The target was an antibiotic biosynthesis monooxygenase from an Actinomycetes bacterium: MTIVIRGTLPVRADKRDEAIAAFIAVSEGSESEAGCQVYRFSEDVREPNTFIITEHWDDEAALGGHFQTAHMAAFTSIVGDLLAGAPDVVKYQVSSFGPLHG

The starting binder was an antibody Fv: VH: EVQLVQSGAEVKKPGSSVKVSCKASGYSSSGHLLSWVRQAPGQGLEWMGEILPLFRATYYAQKFQGRVTITADESTSTAYMELSSLRSEDTAVYYCARIDNETMTLAYWGQGTLVTVSS VL: NFMLTQPHSVSESPGKTVTISCTRSSGSIGSQDVQWYQQRPGSAPTTVIYRDDERPSGVPDRFSGSIDSSSNSASLTISGLKTEDEADYYCQSIDDDTYYPVFGGGTKLTVL

Backbone model:
Amino acid sequence: MTIVIRGTLPVRADKRDEAIAAFIAVSEGSESEAGCQVYRFSEDVREPNTFIITEHWDDEAALGGHFQTAHMAAFTSIVGDLLAGAPDVVKYQVSSFGPLHG
Amino acid sequence: EVQLVQSGAEVKKPGSSVKVSCKASGYSSSGHLLSWVRQAPGQGLEWMGEILPLFRATYYAQKFQGRVTITADESTSTAYMELSSLRSEDTAVYYCARIDNETMTLAYWGQGTLVTVSS
Amino acid sequence: NFMLTQPHSVSESPGKTVTISCTRSSGSIGSQDVQWYQQRPGSAPTTVIYRDDERPSGVPDRFSGSIDSSSNSASLTISGLKTEDEADYYCQSIDDDTYYPVFGGGTKLTVL
């Protein structure tokens, strides 16, 4: 069952460039994982320095394995100091997905 | 220096629940996986589950799925493990242990909390 | 998904060398890093080897780790045994798919 993650990460204005670099690095590592379908950061157009992470994983095992990787450990070691507030991250278990009009 | 200090020993009746706390001191621990590992008397180590407090991401061993709940309170740097529907075979020392992100090992261990389940 | 099998106990005299084996039941021992933990009576475990053969700071160089692909096993070798080495030793690997820790059954080392 596909797992979808949507997270909101408020970044400190004075740490914006460092945060973007960290997001790129962790995305490159995450995209190389066998069970990763989507791993994409975007920026909220209404709230500058608020970033949205969208992730699609093959299953719970793939997501669990992601949290054990060296690139996630490197990311989580530093990202807390880059944030202006607590991240808000939710998980969806989806029974099916596909094109909107298919 | 990272130190993990756990709540004190508990005696519980079968069918009840126990909630063990694990307070971290020193550097921030929210970006590090924190595992719960138990050890029955004279037995080996048994991994129960873990939490990444920064994201409140939890993962449980299949054996404990449905009976264990791991939580964290970042404001107090404290994690909790609650085990429900206790049986005598749940008598064990319960450890919290933190991953060192450079070595990827369980490098920092709490002192352990003895939970005794008896009637 | 797999088991790590250790001898239940080993014993050896002070000054001698002991090797504790850790055999993986399915899949390759080399697919994931192996750690070794020492647990003295009444104490929490401490790391003595990580990444198959690396020592944390403060662990004496008489502790060494190795991998043998042909026997599908990891080994902890302790040379120059001291009475303070008397402890339980656990190997640990991780599941190839979930990355959850898998512990060996433990080995009681007695130093005679």
């Amino acid at each position: 069952m596909t797992i979808v993650i949507r997270g909101t990460l408020p970044v400190r204005a004075d740490k914006r460039d460092e945060a973007i670099a960290a997001f790129i690095a962790v995305s490159e590592g995450s995209e190389s994982e066998a069970g990763c379908q989507v791993y994409r950061f975007s920026e909220d157009v209404r709230e500058p320095n608020t970033f949205i992470i969208t992730e699609h994983w093959d299953d719970e095992a793939a997501l669990g394995g992601h949290f054990q990787t060296a690139h996630m450990a490197a990311f989580t070691s530093i990202v807390g100091d880059l944030l202006a507030g607590a991240p808000d991250v939710v998980k969806y278990q989806v029974s099916s997905f596909g094109p909107l009009h298919g | 220096e990272v130190q993990l200090v756990q709540s004190g020993a508990e005696v519980k009746k079968p069918g009840s629940s126990v909630k063990v706390s694990c307070k971290a001191s020193g550097y921030s621990s929210s970006g590090h996986l924190l595992s719960w590992v138990r050890q029955a008397p004279g037995q080996g180590l048994e991994w129960m589950g873990e939490i990444l407090p920064l994201f409140r991401a939890t993962y449980y061993a299949q054996k404990f799925q449905g009976r264990v709940t791991i939580t964290a309170d970042e404001s107090t740097s404290t994690a909790y493990m609650e085990l429900s529907s206790l049986r005598s075979e749940d008598t064990a020392v319960y450890y919290c242990a933190r991953i060192d992100n450079e070595t990827m090992t369980l490098a920092y261990w709490g002192q352990g909390t003895l939970v005794t389940v008896s009637s | 998904n797999f088991m790590l099998t250790q001898p239940h106990s080993v014993s050896e005299s002070p000054g001698k060398t002991v090797t504790i084996s850790c055999t993986r039941s399915s899949g390759s021992i080399g697919s994931q890093d192996v750690q070794w933990y020492q647990q003295r009576p009444g104490s929490a475990p401490t790391t003595v080897i990580y990444r198959d053969d690396e020592r944390p700071s403060g662990v004496p160089d008489r502790f060494s780790g190795s991998i043998d692909s042909s026997s599908n096993s990891a080994s902890l070798t302790i040379s120059g045994l001291k009475t303070e080495d008397e402890a339980d030793y656990y190997c640990q690997s991780i599941d190839d798919d979930t990355y959850y820790p898998v512990f060996g059954g433990g080995t009681k080392l007695t130093v005679l």

The site was mostly helical, covering target residues between E60 and G80, along with loop residue P87 and strand residue V89. Binder residues are marked HC (heavy chain) or LC (light chain) and numbered sequentially along each chain; unmarked residues belong to the target. All structures and binding effects came from computation, not from measurement. Each variant was built on the best design so far, called the parent sequence.

The first substitution was HC G31->S, in CDR-H1, where the glycine backbone hydrogen-bonded to T76. Its predicted effect on binding was unfavorable. Serine kept that bond, so the contacts did not explain the loss. The position may have needed glycine's small size or backbone freedom.

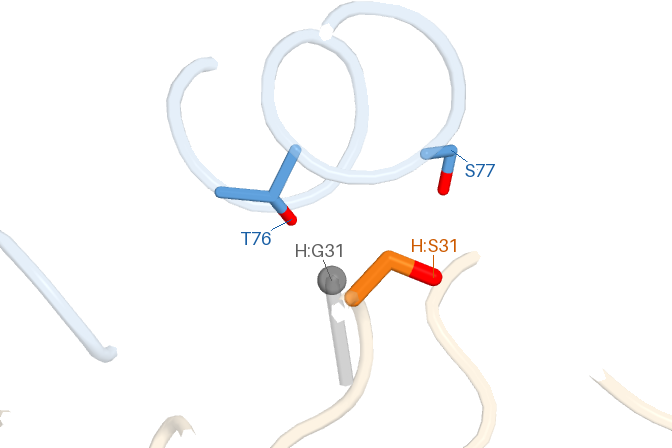
HC G31->S beside T76 and S77, with the old side chain gray, the new one orange and target residues blue. Each close-up shows one of several predicted models, with close polar atoms joined by dashes; the text follows the consensus of the predictions, so the two can differ.

HC H32->S/N101->H changed two loops. HC H32 in CDR-H1 had grazed S77, while HC N101 in CDR-H3 had rested against A73 and hydrogen-bonded to its backbone and to S77. With this pair, the binder was expected to bind less tightly. HC S32 lightly brushed A73, T76 and S77, and HC H101 lay against A73 and A74 without the asparagine's hydrogen bonds. Nearby, HC M104 gained contact with T69 and A70, and LC Y99 replaced HC Y59 against G64. The missing bonds were a plausible cost, though neither substitution was tested alone.

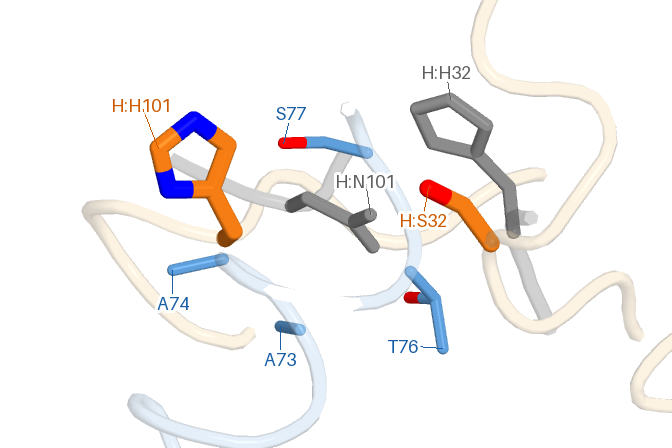
HC H32->S/N101->H with target A73, A74, T76 and S77.

HC M104->Y replaced a CDR-H3 methionine that leaned on A73. Predicted binding came out far weaker than for the parent sequence. Tyrosine still met A73, so no lost contact accounted for the drop. Its rigid ring may have fitted this helical surface less well than an aliphatic chain.

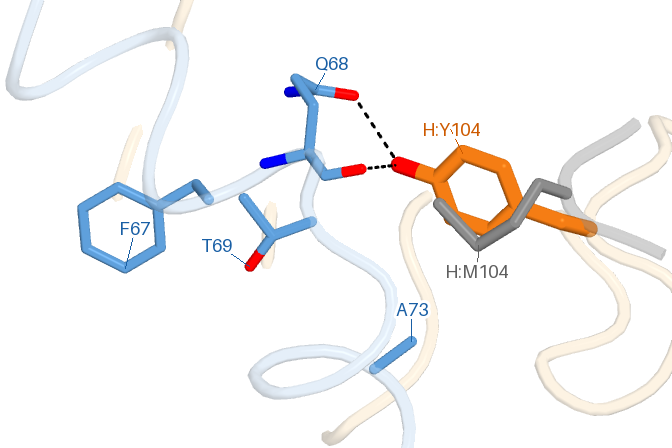
HC M104->Y with target F67, Q68, T69 and A73.

HC L54->W enlarged a CDR-H2 leucine that sat against P87. The substitution was computed to be strongly unfavorable. The complex could not be modelled reliably, leaving no new contacts to read, but the indole was possibly too bulky for the space beside P87.

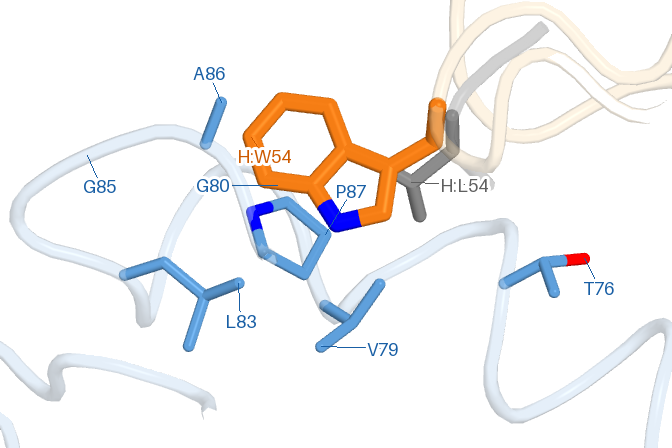
HC L54->W amid target residues including T76, V79, G80 and P87.

HC L54->N put a polar side chain of similar size in place of the same leucine against P87. With it, the binder was expected to bind much less tightly. Asparagine only skimmed T76, V79 and P87, although HC F55 picked up V79. An amide probably made a poor partner for this largely nonpolar patch. Taken with the tryptophan result, this suggested that both size and hydrophobicity mattered.

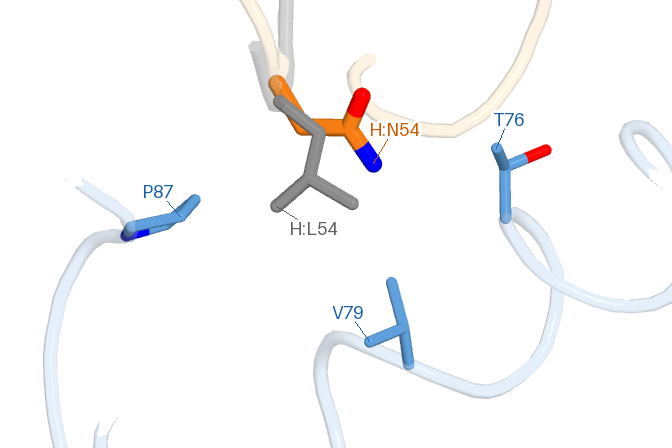
HC L54->N with target T76, V79 and P87.

HC G31->L added a branched side chain to the residue whose backbone bonded to T76. Modelled binding came out far weaker than for the parent sequence, and the binder had no dependable placement. Leucine cost more than serine had, consistent with a position that left little room for a side chain.

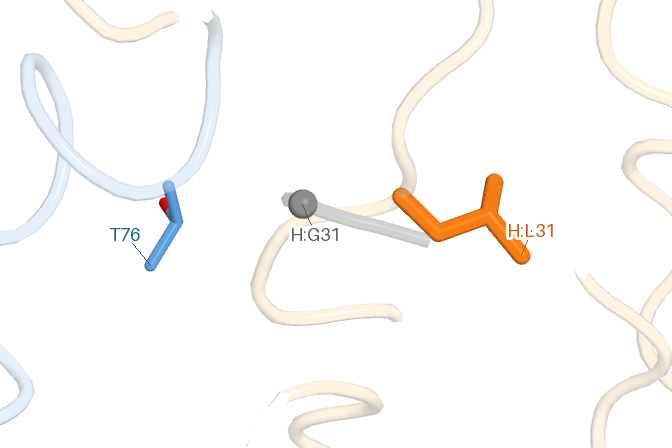
HC G31->L beside target T76.

HC L52->H/N101->L replaced the CDR-H2 leucine lying against F67 and the asparagine bonded to A73 and S77. The predicted effect was strongly unfavorable, and no trustworthy complex emerged. Histidine would bring polarity to an aromatic patch, and a leucine side chain cannot form hydrogen bonds. Either or both could have been responsible.

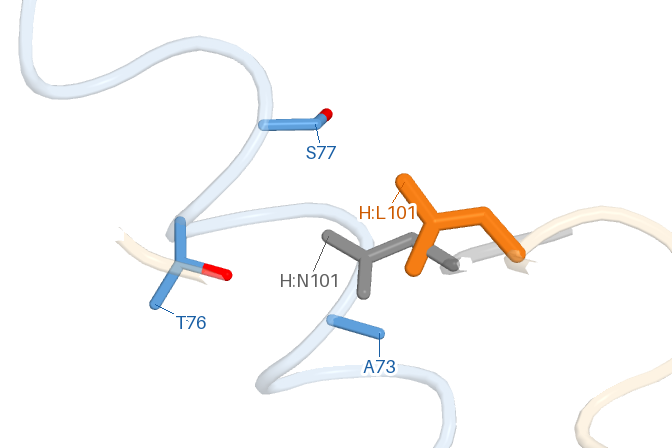
HC N101->L with target A73, T76 and S77.

LC Y99->S shortened a CDR-L3 tyrosine that lay across G65 and Q68. With serine, the binder was expected to bind more tightly, and this variant became the parent sequence. LC S99 settled against G64, while HC Y59 lost its contact with F67. Glycines leave the helix backbone exposed here, and a small polar residue may have approached it more comfortably than a large ring.

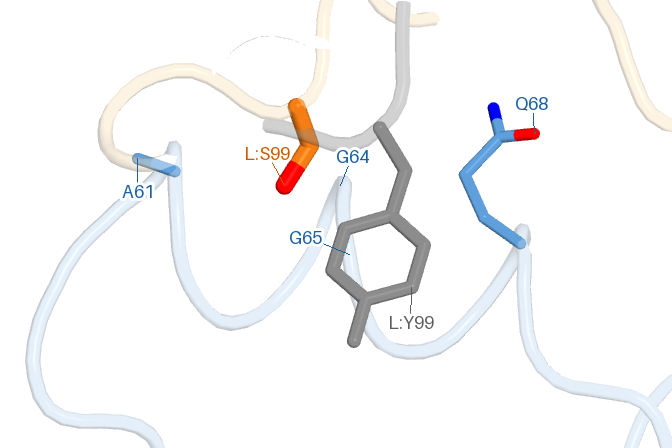
LC Y99->S with target A61, G64, G65 and Q68.

HC G31->L was then made in the new parent sequence, where the glycine backbone still bonded to T76. Predicted binding came out far weaker, again without a reliable structure. The apparent intolerance of leucine here had therefore survived the light-chain change.

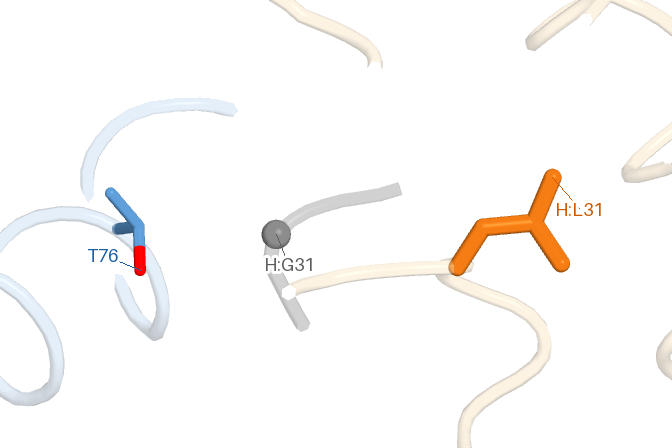
HC G31->L near target T76, with the variant laid onto the earlier design's pose.

HC L54->I/M104->L made two conservative exchanges. In the parent sequence, HC L54 touched P87, and HC M104 touched Q68 and A73. The pair was computed to be favorable, and both substitutions were carried forward. HC I54 only grazed V79, G80 and P87, while HC L104 rested on A70. The backbone of LC S99 gained a hydrogen bond to Q68, and HC E50 lost its own bond to that residue. Reshaping the side chains while keeping them aliphatic may have seated the loops better, but neither could be credited separately.

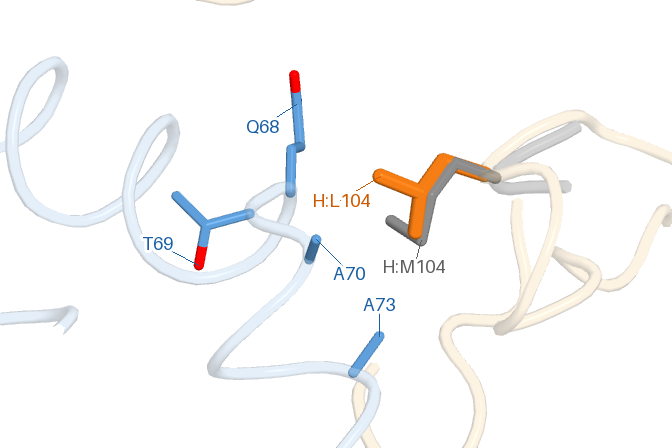
HC M104->L with target Q68, T69, A70 and A73.

LC Q32->K/D97->I altered a CDR-L1 glutamine with no lasting target contact and a CDR-L3 aspartate that just reached A61. With these, the binder was expected to bind about as tightly as before, and the parent sequence was retained. LC K32 did not engage the target, and LC I97 remained at the fringe of A61. Both positions were probably too peripheral for their charge to matter much.

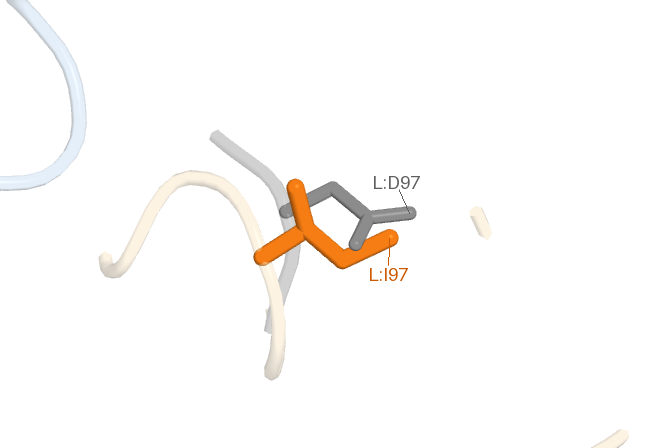
LC D97->I, with no target residue close enough to be drawn.

LC P101->K replaced a CDR-L3 proline that made no consistent contact with the target. Predicted binding came out stronger than for the parent sequence, and the lysine was kept. It hydrogen-bonded to Q68, and LC S99 gained packing against G64. The long side chain likely supplied a polar partner that Q68 had lacked since its bond to HC E50 was lost, though removing proline may also have relaxed the loop.

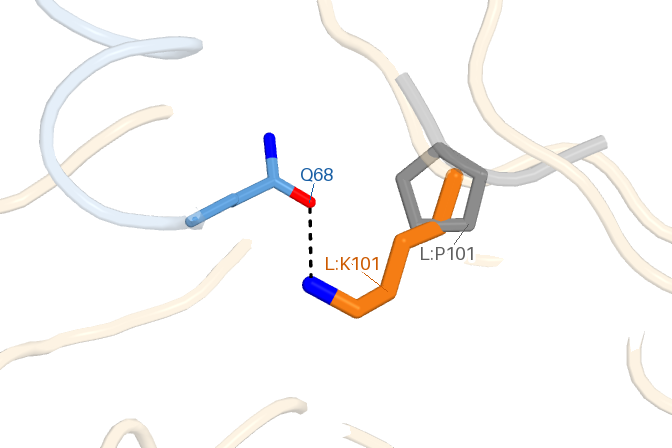
LC P101->K beside target Q68.

LC T98->I changed a CDR-L3 threonine that by this stage only brushed A61. The modelled effect was unfavorable. Isoleucine made the same marginal contact, so the interface offered no clear explanation. A polar side chain may simply have suited this edge better.

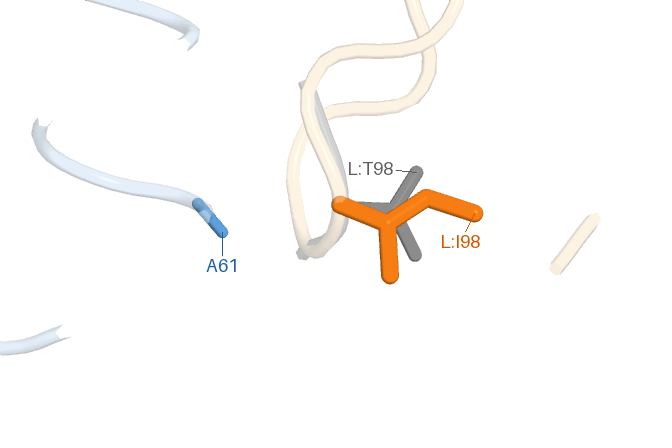
LC T98->I beside target A61.

HC L33->T/F55->R exchanged two hydrophobic residues: HC L33 in CDR-H1 had lain against F67 and Q68, and HC F55 in CDR-H2 against F75, P87 and V89. With this pair, the binder was expected to bind far less tightly. Its position on the target became uncertain. Shortening one side chain and charging the other probably disrupted the nonpolar packing, although their shares of the loss could not be separated.

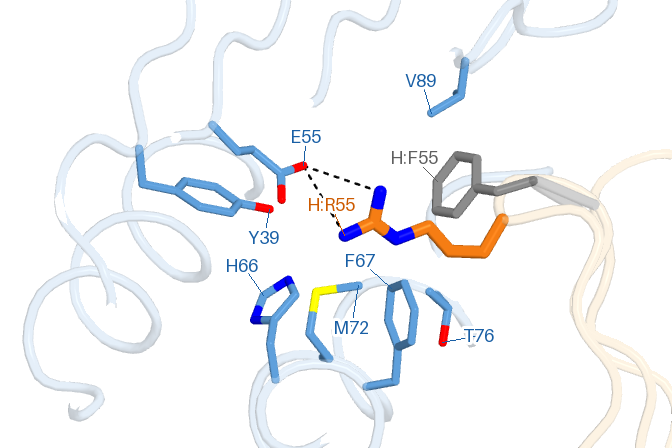
HC F55->R amid target residues including F67, M72, T76 and V89.

HC L33->F put an aromatic ring in place of the leucine touching F67 and Q68. Computed binding came out weaker than for the parent sequence. Phenylalanine kept F67 but not Q68; HC A57 also came away from F67, and HC Y59 from E60 and G64. HC I54 gained contact with V79 and LC S99 a hydrogen bond to the G64 backbone, apparently without compensating. The larger ring may have displaced the neighboring CDR-H2.

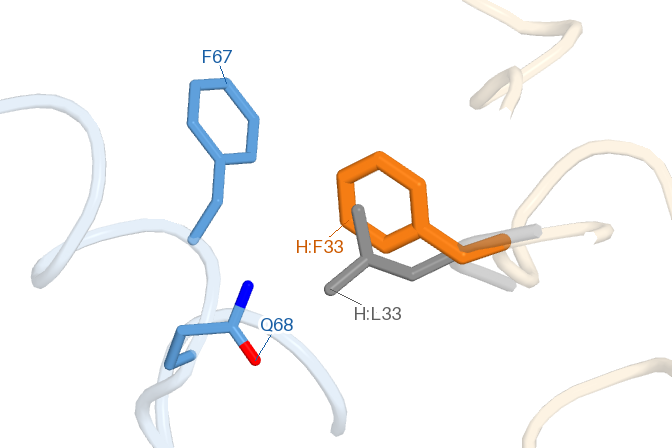
HC L33->F with target F67 and Q68.

HC L104->Y replaced the leucine resting on A70. The predicted effect was unfavorable. Tyrosine reached both A70 and A73, so broader contact did not translate into a better outcome. As when it replaced methionine, the ring's shape or its hydroxyl probably suited this alanine-lined surface poorly.

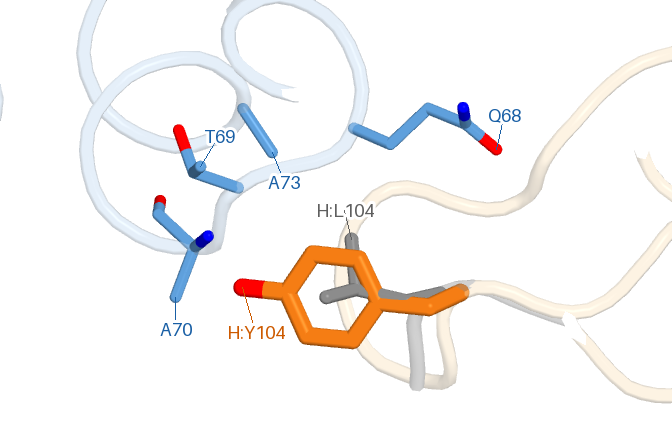
HC L104->Y with target Q68, T69, A70 and A73.

The best design overall carried HC L54->I/M104->L and LC Y99->S/P101->K. It was predicted to bind far more strongly than the starting binder, with a confidently modelled interface. Its sequence was: VH: EVQLVQSGAEVKKPGSSVKVSCKASGYSSSGHLLSWVRQAPGQGLEWMGEILPIFRATYYAQKFQGRVTITADESTSTAYMELSSLRSEDTAVYYCARIDNETLTLAYWGQGTLVTVSS VL: NFMLTQPHSVSESPGKTVTISCTRSSGSIGSQDVQWYQQRPGSAPTTVIYRDDERPSGVPDRFSGSIDSSSNSASLTISGLKTEDEADYYCQSIDDDTSYKVFGGGTKLTVL

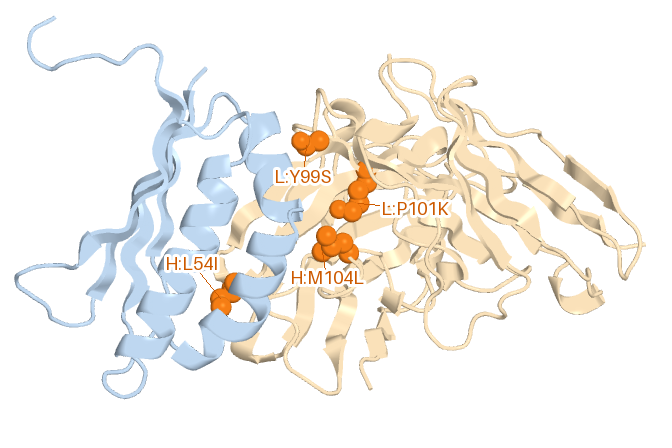
The whole final complex, with the target pale blue, the binder pale orange and side chains that differ from the start as orange spheres.

Taken together, the predictions favored a binder that covered the target's nonpolar patch with closely sized hydrophobic residues: HC L33, HC L52 and HC A57 against F67, and HC F55 against F75, P87 and V89. Medium aliphatic side chains did best at HC 54, near P87, and at HC 104, on A70. Around that patch they favored hydrogen bonds, from the backbone of HC G31 to T76, from HC N101 to the A73 backbone and S77, and from the long LC K101 side chain to Q68, which also lay against LC I94. A small polar residue suited LC 99, where serine ended up bonded to the backbone of A61 and G65 and, through its own backbone, to Q68.

The predictions disfavored adding a side chain at HC 31, placing aromatic rings at HC 33, HC 54, HC 104 or LC 99, making HC 54 polar, and putting isoleucine at LC 98. On the less direct evidence of paired substitutions, they also argued against replacing HC N101 or bringing polar or charged groups to HC 33, HC 52 and HC 55.